Researcher: The target is a DUF3990 domain-containing protein from Eubacteriales.

Target sequence: MKNLYHGTIYLFDEINVSEGRGYKDFGKGFYATAIPAHAERIAIRNKHIAERKREHMIKTQHIKLNPIIAYRYNLIFNEQIDGLSVKVFDKADSEWLRFIVSNRKVKTSAHEFDIVIGPTADAETTAIINDYYDELEAQNYSEEICQKVISELKPENLPKQYFFRTEKAIKTLSFDTIKRQVIG

Starting minibinder: MTKRELIFLLDKYVYLYERYIDYGPNSKKGKRLLKKIEALEDKFFSAYPNDPFFQEFFEDIENSF

The two are predicted to dock like this:
């Protein structure tokens, strides 16, 4: 059993993989972290971004909406994952880089794993990878260009995330006694 | 704008917001970051308000997964 956390502006009582954001490192699904502060930061960031969009909507459409609230959901992960297809990246290497770029190209997922565990690109790392995108494509993700990109990253500082793609994967998660907390 | 270009621009927008949160709204760097954020928001909401591709991507950011 492992404690995981999920930061969001959405109030929910059931985890739904179909509501996940696409064009992300491990694909479309449910993302969780073992670091509570990381989940809280994501929730606050998303609240701020949603508030900015709402300000533009109110300015042009005169819409009154409920307050946007940032939550941290508290989860328990059952690590007995027998019968599931699981990919684990121990480090941000060339295999990892090829994997995350392939998933970032699509709204869904470029793989069939139920669960992916590994480092995810922070916003600075994402910017570096995006700057190299044309060169990566031109060299067909050769080991040489991948290593060049990785040398500019700070891979040991990248946070580990737990990614759940399928309904079978979601069954490994349950809510903790305190399901969620208001962060802001 | 291509789909890839829009994705990269939205990735930059998220990056600026994370730095803005890190430095705080009252810091010199935070205020400079906010100006950059506002410039991108003007571009997004003024230039592409009815673009279904933009709406899809921006709504995905809000979904927080």
């Amino acid at each position: 059993m492992k404690n995981l956390y999920h930061g969001t502006i959405y109030l929910f009582d059931e985890i739904n993989v179909s509501e996940g954001r696409g064009y992300k490192d491990f694909g479309k699904g449910f993302y969780a972290t073992a670091i509570p502060a990381h989940a809280e930061r994501i929730a606050i960031r998303n609240k701020h971004i949603a508030e900015r969009k709402r300000e533009h909507m109110i300015k042009t459409q005169h819409i009154k909406l409920n307050p946007i609230i940032a939550y941290r959901y508290n989860l328990i992960f059952n690590e007995q994952i027998d019968g599931l297809s699981v990919k684990v990246f121990d480090k941000a290497d060339s295999e990892w880089l090829r994997f995350i770029v392939s998933n970032r190209k699509v709204k869904t997922s470029a793989h069939e794993f139920d669960i992916v565990i590994g480092p995810t690109a922070d916003a600075e790392t994402t910017a570096i990878i995006n700057d190299y995108y044309d060169e990566l494509e031109a060299q067909n993700y050769s080991e040489e260009i991948c290593q060049k990109v990785i040398s500019e990253l700070k891979p040991e500082n990248l946070p580990k995330q737990y990614f759940f793609r399928t309904e079978k994967a979601i069954k490994t998660l349950s809510f903790d006694t305190i399901k969620r907390q208001v962060i802001g | 704008m291509t789909k890839r270009e829009l994705i990269f621009l939205l990735d930059k927008y998220v990056y600026l917001y994370e730095r803005y949160i890190d430095y705080g709204p009252n810091s010199k760097k935070g205020k400079r970051l906010l100006k950059k954020i506002e410039a991108l928001e003007d571009k997004f909401f003024s230039a592409y308000p009815n673009d279904p591709f933009f709406q899809e991507f921006f709504e995905d950011i809000e979904n927080s997964f």

Modeller: All structures and binding effects here are computed predictions, not laboratory measurements.

Researcher: What does F45Y+N63F do to the binder?

Modeller: It is predicted to impair binding severely. Originally, F45 in helix 2 rests against target K53 and H56, while N63 in helix 3 hydrogen-bonds to target Y10. The mutant cannot be placed reliably, so contacts don't explain the loss.

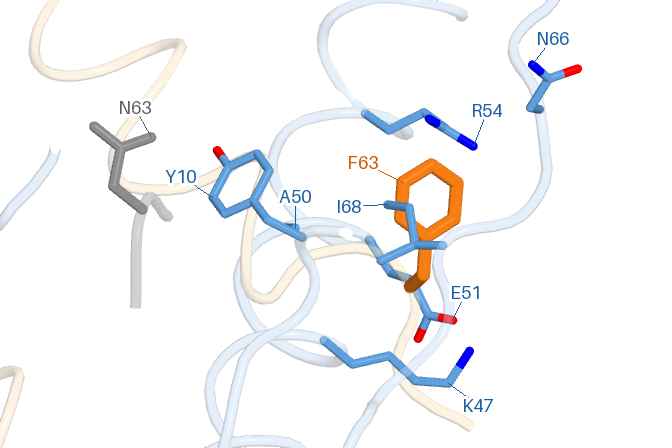
N63F overlaid on the earlier pose near target Y10, A50 and R54, with the old side chain gray, the new one orange and target residues blue. Throughout, dashed lines are the polar contacts of just the one model drawn; the text counts only contacts that most of the models share.

Researcher: And I61V+F65Y?

Modeller: Predicted binding is essentially unchanged. In helix 3, the smaller valine trades packing against target I49 for a backbone hydrogen bond to N46. The terminal ring keeps target H6 but leaves E19, G20 and F30, while binder E59 pairs with target K53. These changes may cancel out.

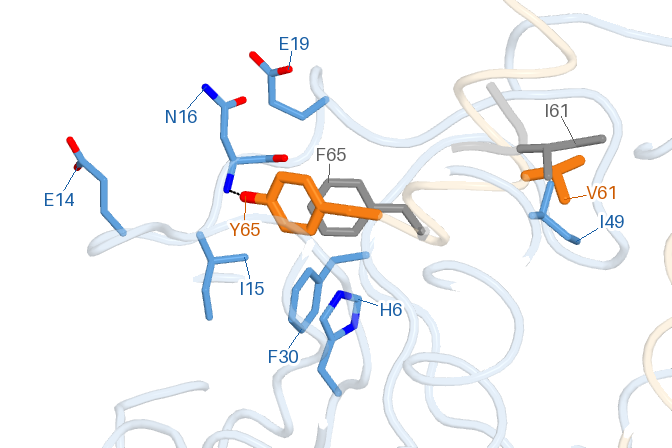
I61V+F65Y with target H6, E19, F30 and I49.

Researcher: How about F8L+D11P, in helix 1?

Modeller: It comes out far behind in the prediction, without a dependable pose. F8 lay against target N130 and Y133, and D11 engaged target R104, T126 and N130. Proline removes the charge and probably distorts the helix, though leucine may contribute too.

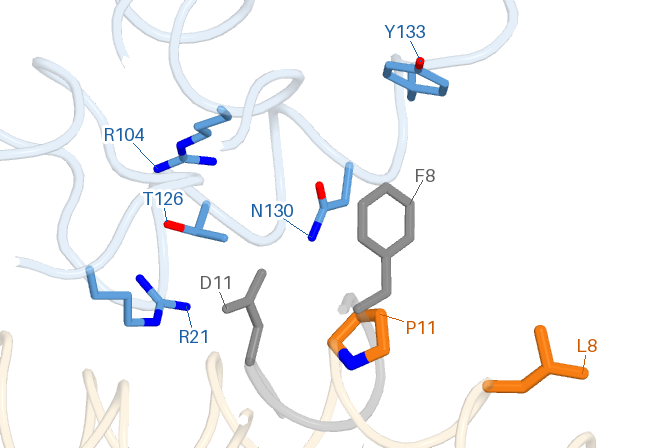
F8L+D11P with target R104, T126, N130 and Y133.

Researcher: What happens with Y15Q+E18K?

Modeller: This mutant is predicted to bind much worse, and its placement is uncertain. In helix 1, Y15 covered target A123 and E124, and E18 formed a salt bridge with target R45. Losing the ring and facing arginine with a positive charge could both hurt.

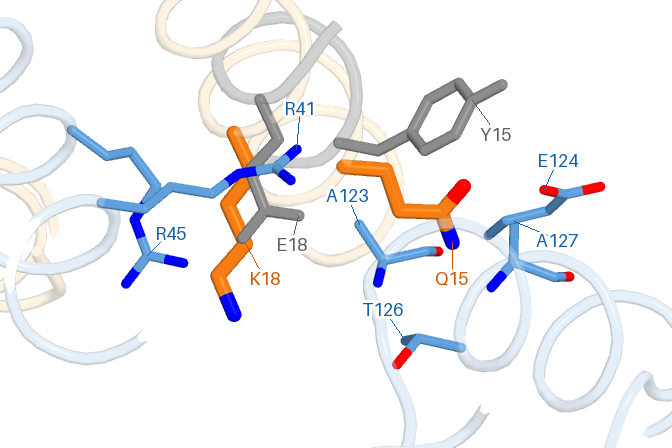
Y15Q+E18K overlaid on the earlier pose, near target R41, R45, A123 and E124.

Researcher: What if N63F+F65Y are combined?

Modeller: The prediction stays about level. F63 still touches target Y10, without the hydrogen bond. Y65 contacts target H6, E19 and F30 and adds a backbone hydrogen bond to K24. So N63F is tolerable in this pairing.

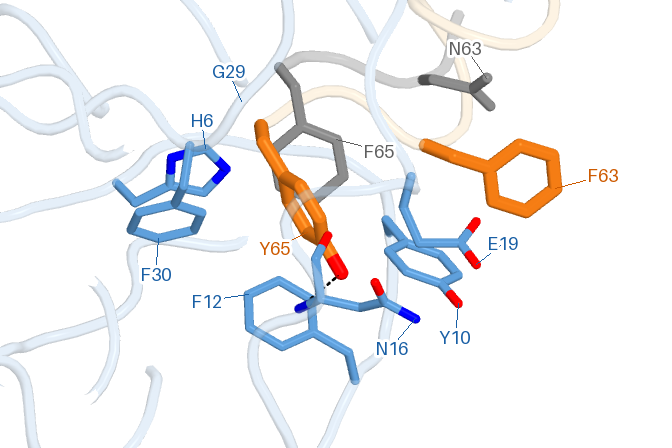
N63F+F65Y with target H6, Y10, E19 and F30.

Researcher: And V14H+Y17R, in helix 1?

Modeller: The pair is predicted to diminish binding sharply, and no trustworthy pose emerges. V14 sat against target R45, and Y17 against target H48, I49 and R52. That positive surface may resist arginine, and histidine may crowd it.

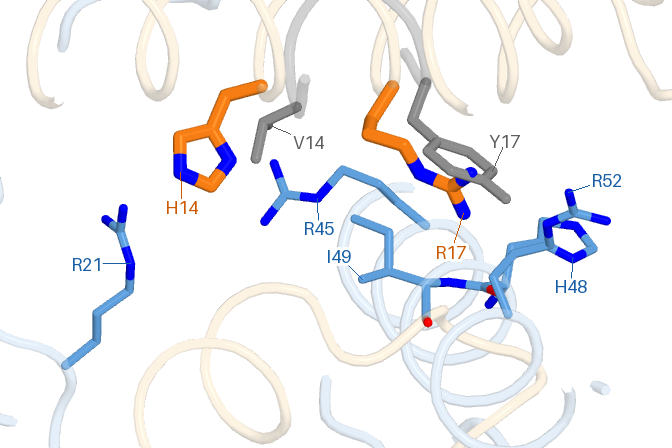
V14H+Y17R overlaid on the earlier pose, near target R45, H48, I49 and R52.

Researcher: How does E41Y+I61E fare?

Modeller: It is predicted to bind worse, with no clear placement. Helix 2 loses the acid that paired with target R52, and helix 3 puts a charge where isoleucine met the target's hydrophobic I49. Either could be costly. The starting sequence remains the best design so far.

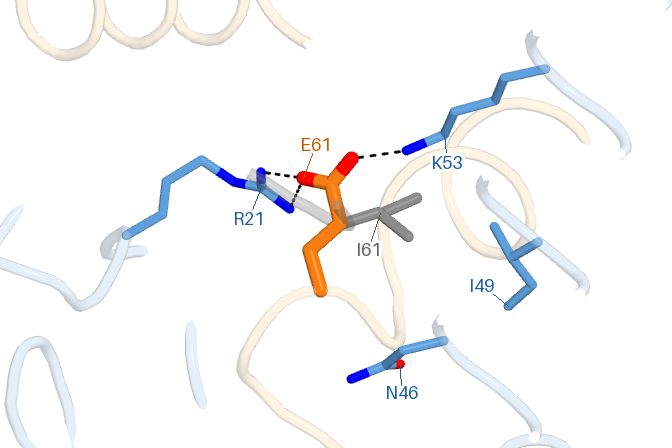
I61E with target R21, N46, I49 and K53.

Researcher: What about I7R+F53L?

Modeller: It is predicted to improve binding and becomes the best design so far. R7 in helix 1 leans on target Y23, as isoleucine did. Position 53 in helix 3 has no consistent target contact before or after, and binder E62 stops packing against target K53. These contacts don't explain the gain.

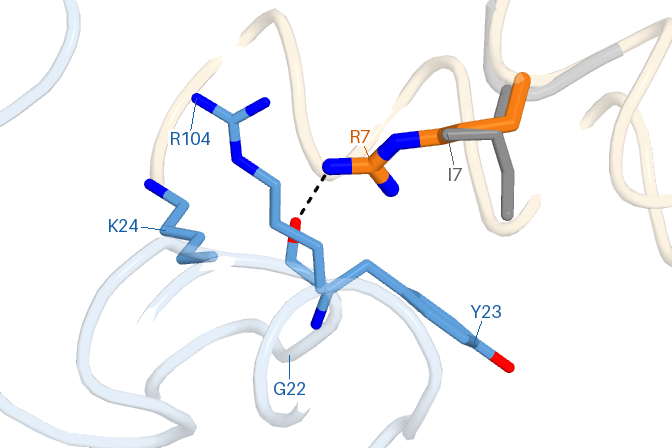
I7R with target G22, Y23, K24 and R104.

Researcher: On that background, what does Y17S+F45Y do?

Modeller: It comes out far ahead in the prediction, so both substitutions carry forward. S17 keeps target I49 but releases H48, which binder Y20 now meets. Y45 retains target K53 and H56. Binder R7 hydrogen-bonds to the backbone of target R104, and binder D11 regains its salt bridge to that residue, although binder E38 loses its bridge to target R52. The small serine may let helix 1 settle better, but neither substitution can be credited alone.

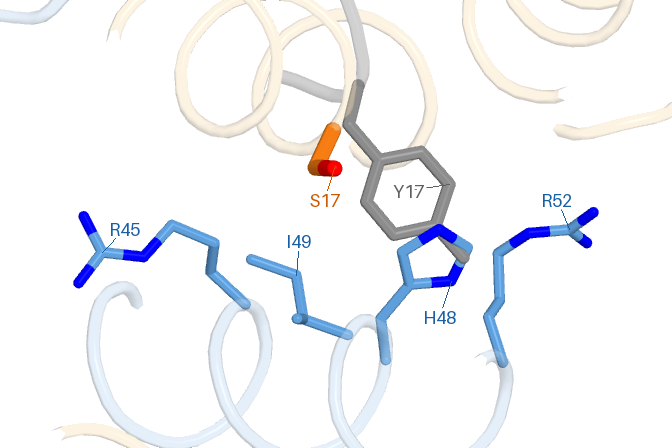
Y17S with target R45, H48, I49 and R52.

Researcher: And R4K+D22K, at opposite ends of helix 1?

Modeller: This is predicted to impair binding. The binder adopts a different pose, and position 4 loses its hold on target Y133. D22 paired with target R41, whereas K22 pairs with target D122 and E124. The charge reversal may draw the helix into a less favorable position.

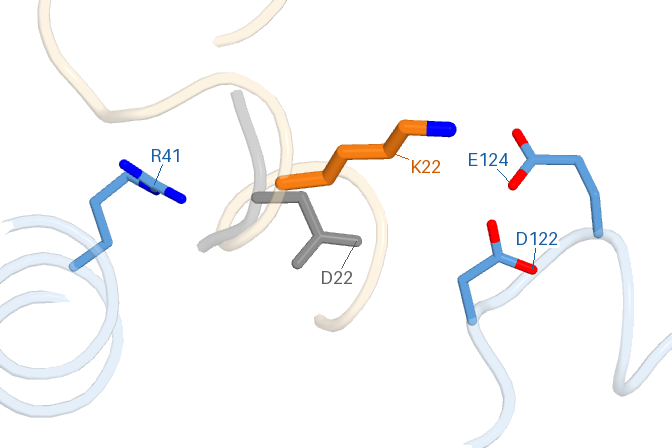
D22K with target R41, D122 and E124, the old binder overlaid on the new pose.

Researcher: What comes of shortening side chains with E18D+I21V?

Modeller: The mutant falls behind in the prediction. D18 shifts its salt bridge from target R45 to R41, and V21 keeps target I44 and R45 but loses H48. New salt bridges elsewhere apparently don't compensate, suggesting that reach matters along this part of helix 1.

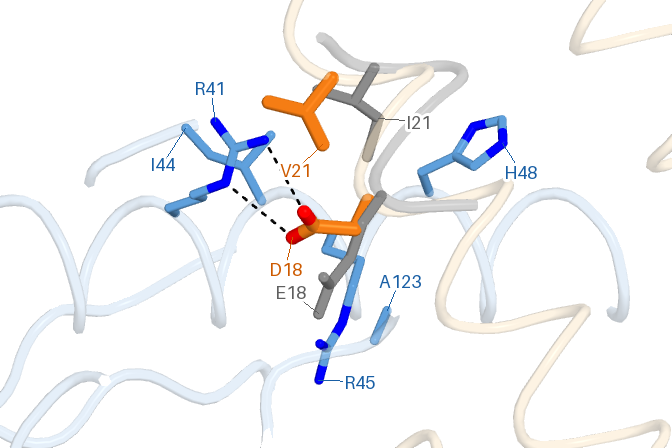
E18D+I21V with target R41, I44, R45 and H48.

Researcher: How about I61L+E62Q, in helix 3?

Modeller: Worse binding is predicted, with a shifted pose. I61 nestled against target N46, whereas leucine only grazes N46 and I49. Neutral Q62 touches target A50 but gives up the salt bridge to K53. Altered shape, lost charge or both could be responsible.

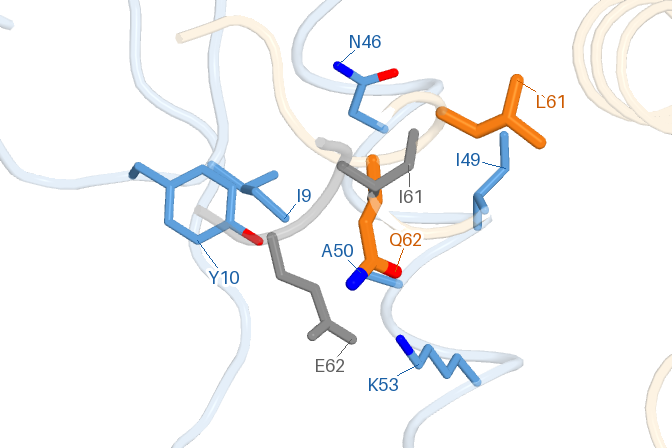
I61L+E62Q with target N46, I49, A50 and K53, the old binder overlaid on the new pose.

Researcher: And F58W+N63K?

Modeller: It makes little difference to predicted binding. In helix 3, tryptophan covers target I49 and K53 as phenylalanine did, and lysine lies against target Y10, which asparagine only brushed. Elsewhere, salt bridges form while other contacts disappear, including binder Y45 against target K53. Neither substitution is kept.

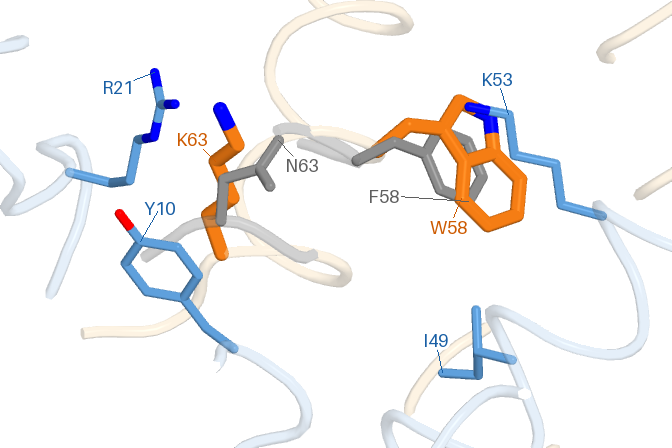
F58W+N63K with target Y10, R21, I49 and K53.

Researcher: What does D11A+Y45N do?

Modeller: It is predicted to diminish binding greatly. Alanine still touches target T126 but loses the salt bridge to R104 and hydrogen bond to N130. N45 hydrogen-bonds to target H56 but leaves K53, and the pose moves. Losing D11's polar interactions plausibly matters, though its share isn't isolated.

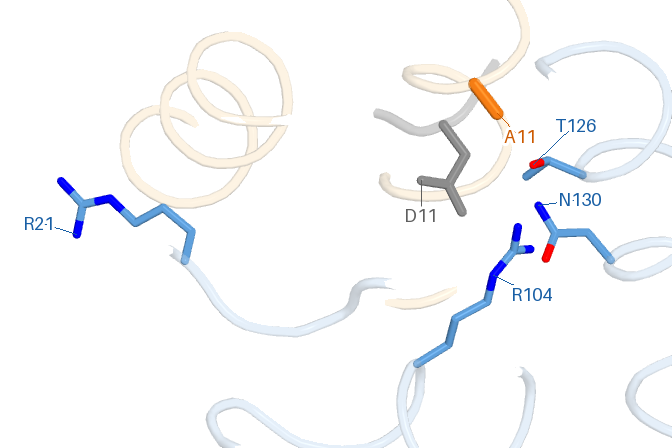
D11A with target R21, R104, T126 and N130.

Researcher: And E38G+Y45R, in helix 2?

Modeller: That mutant comes out behind in the prediction. Position 38 only skims target R52 either way. R45 hydrogen-bonds to target H56 but no longer lies against K53. Glycine may loosen the helix, and arginine may be unwelcome near that lysine.

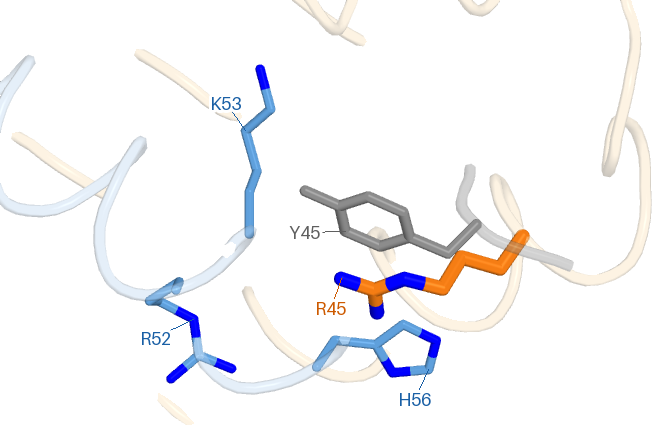
Y45R with target R52, K53 and H56.

Researcher: Which design is best overall?

Modeller: The one carrying I7R+Y17S+F45Y+F53L. It is predicted to bind far better than the start, with a confidently modelled interface.

Final sequence: MTKRELRFLLDKYVYLSERYIDYGPNSKKGKRLLKKIEALEDKFYSAYPNDPLFQEFFEDIENSF

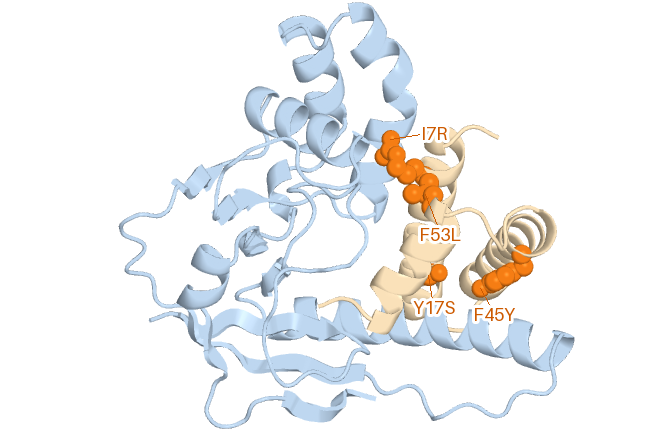
The final complex, with the target pale blue, the binder pale orange and side chains that differ from the start as orange spheres.

Researcher: What does this target want from a binder?

Modeller: The predictions favor acids facing its positive residues: binder D11, E18, D22, E41 and E62 against target R104, R45, R41, R52 and K53, respectively. They also favor aromatic or hydrophobic packing, with binder F8 on target Y133, Y15 on target A123 and E124, I21 on target I44 and H48, Y45 on target K53 and H56, a ring at 58 on target I49, and I61 on target N46. Arginine at binder position 7, a small residue at 17 and leucine at 53 suit the best combination, while 63 and 65 tolerate some variation.

Because substitutions came in pairs, individual preferences remain inferences. The predictions argue against removing or reversing those acids, shortening binder residues 18 and 21 together, replacing the ring at 45 with asparagine or arginine, and putting proline or glycine within the helices.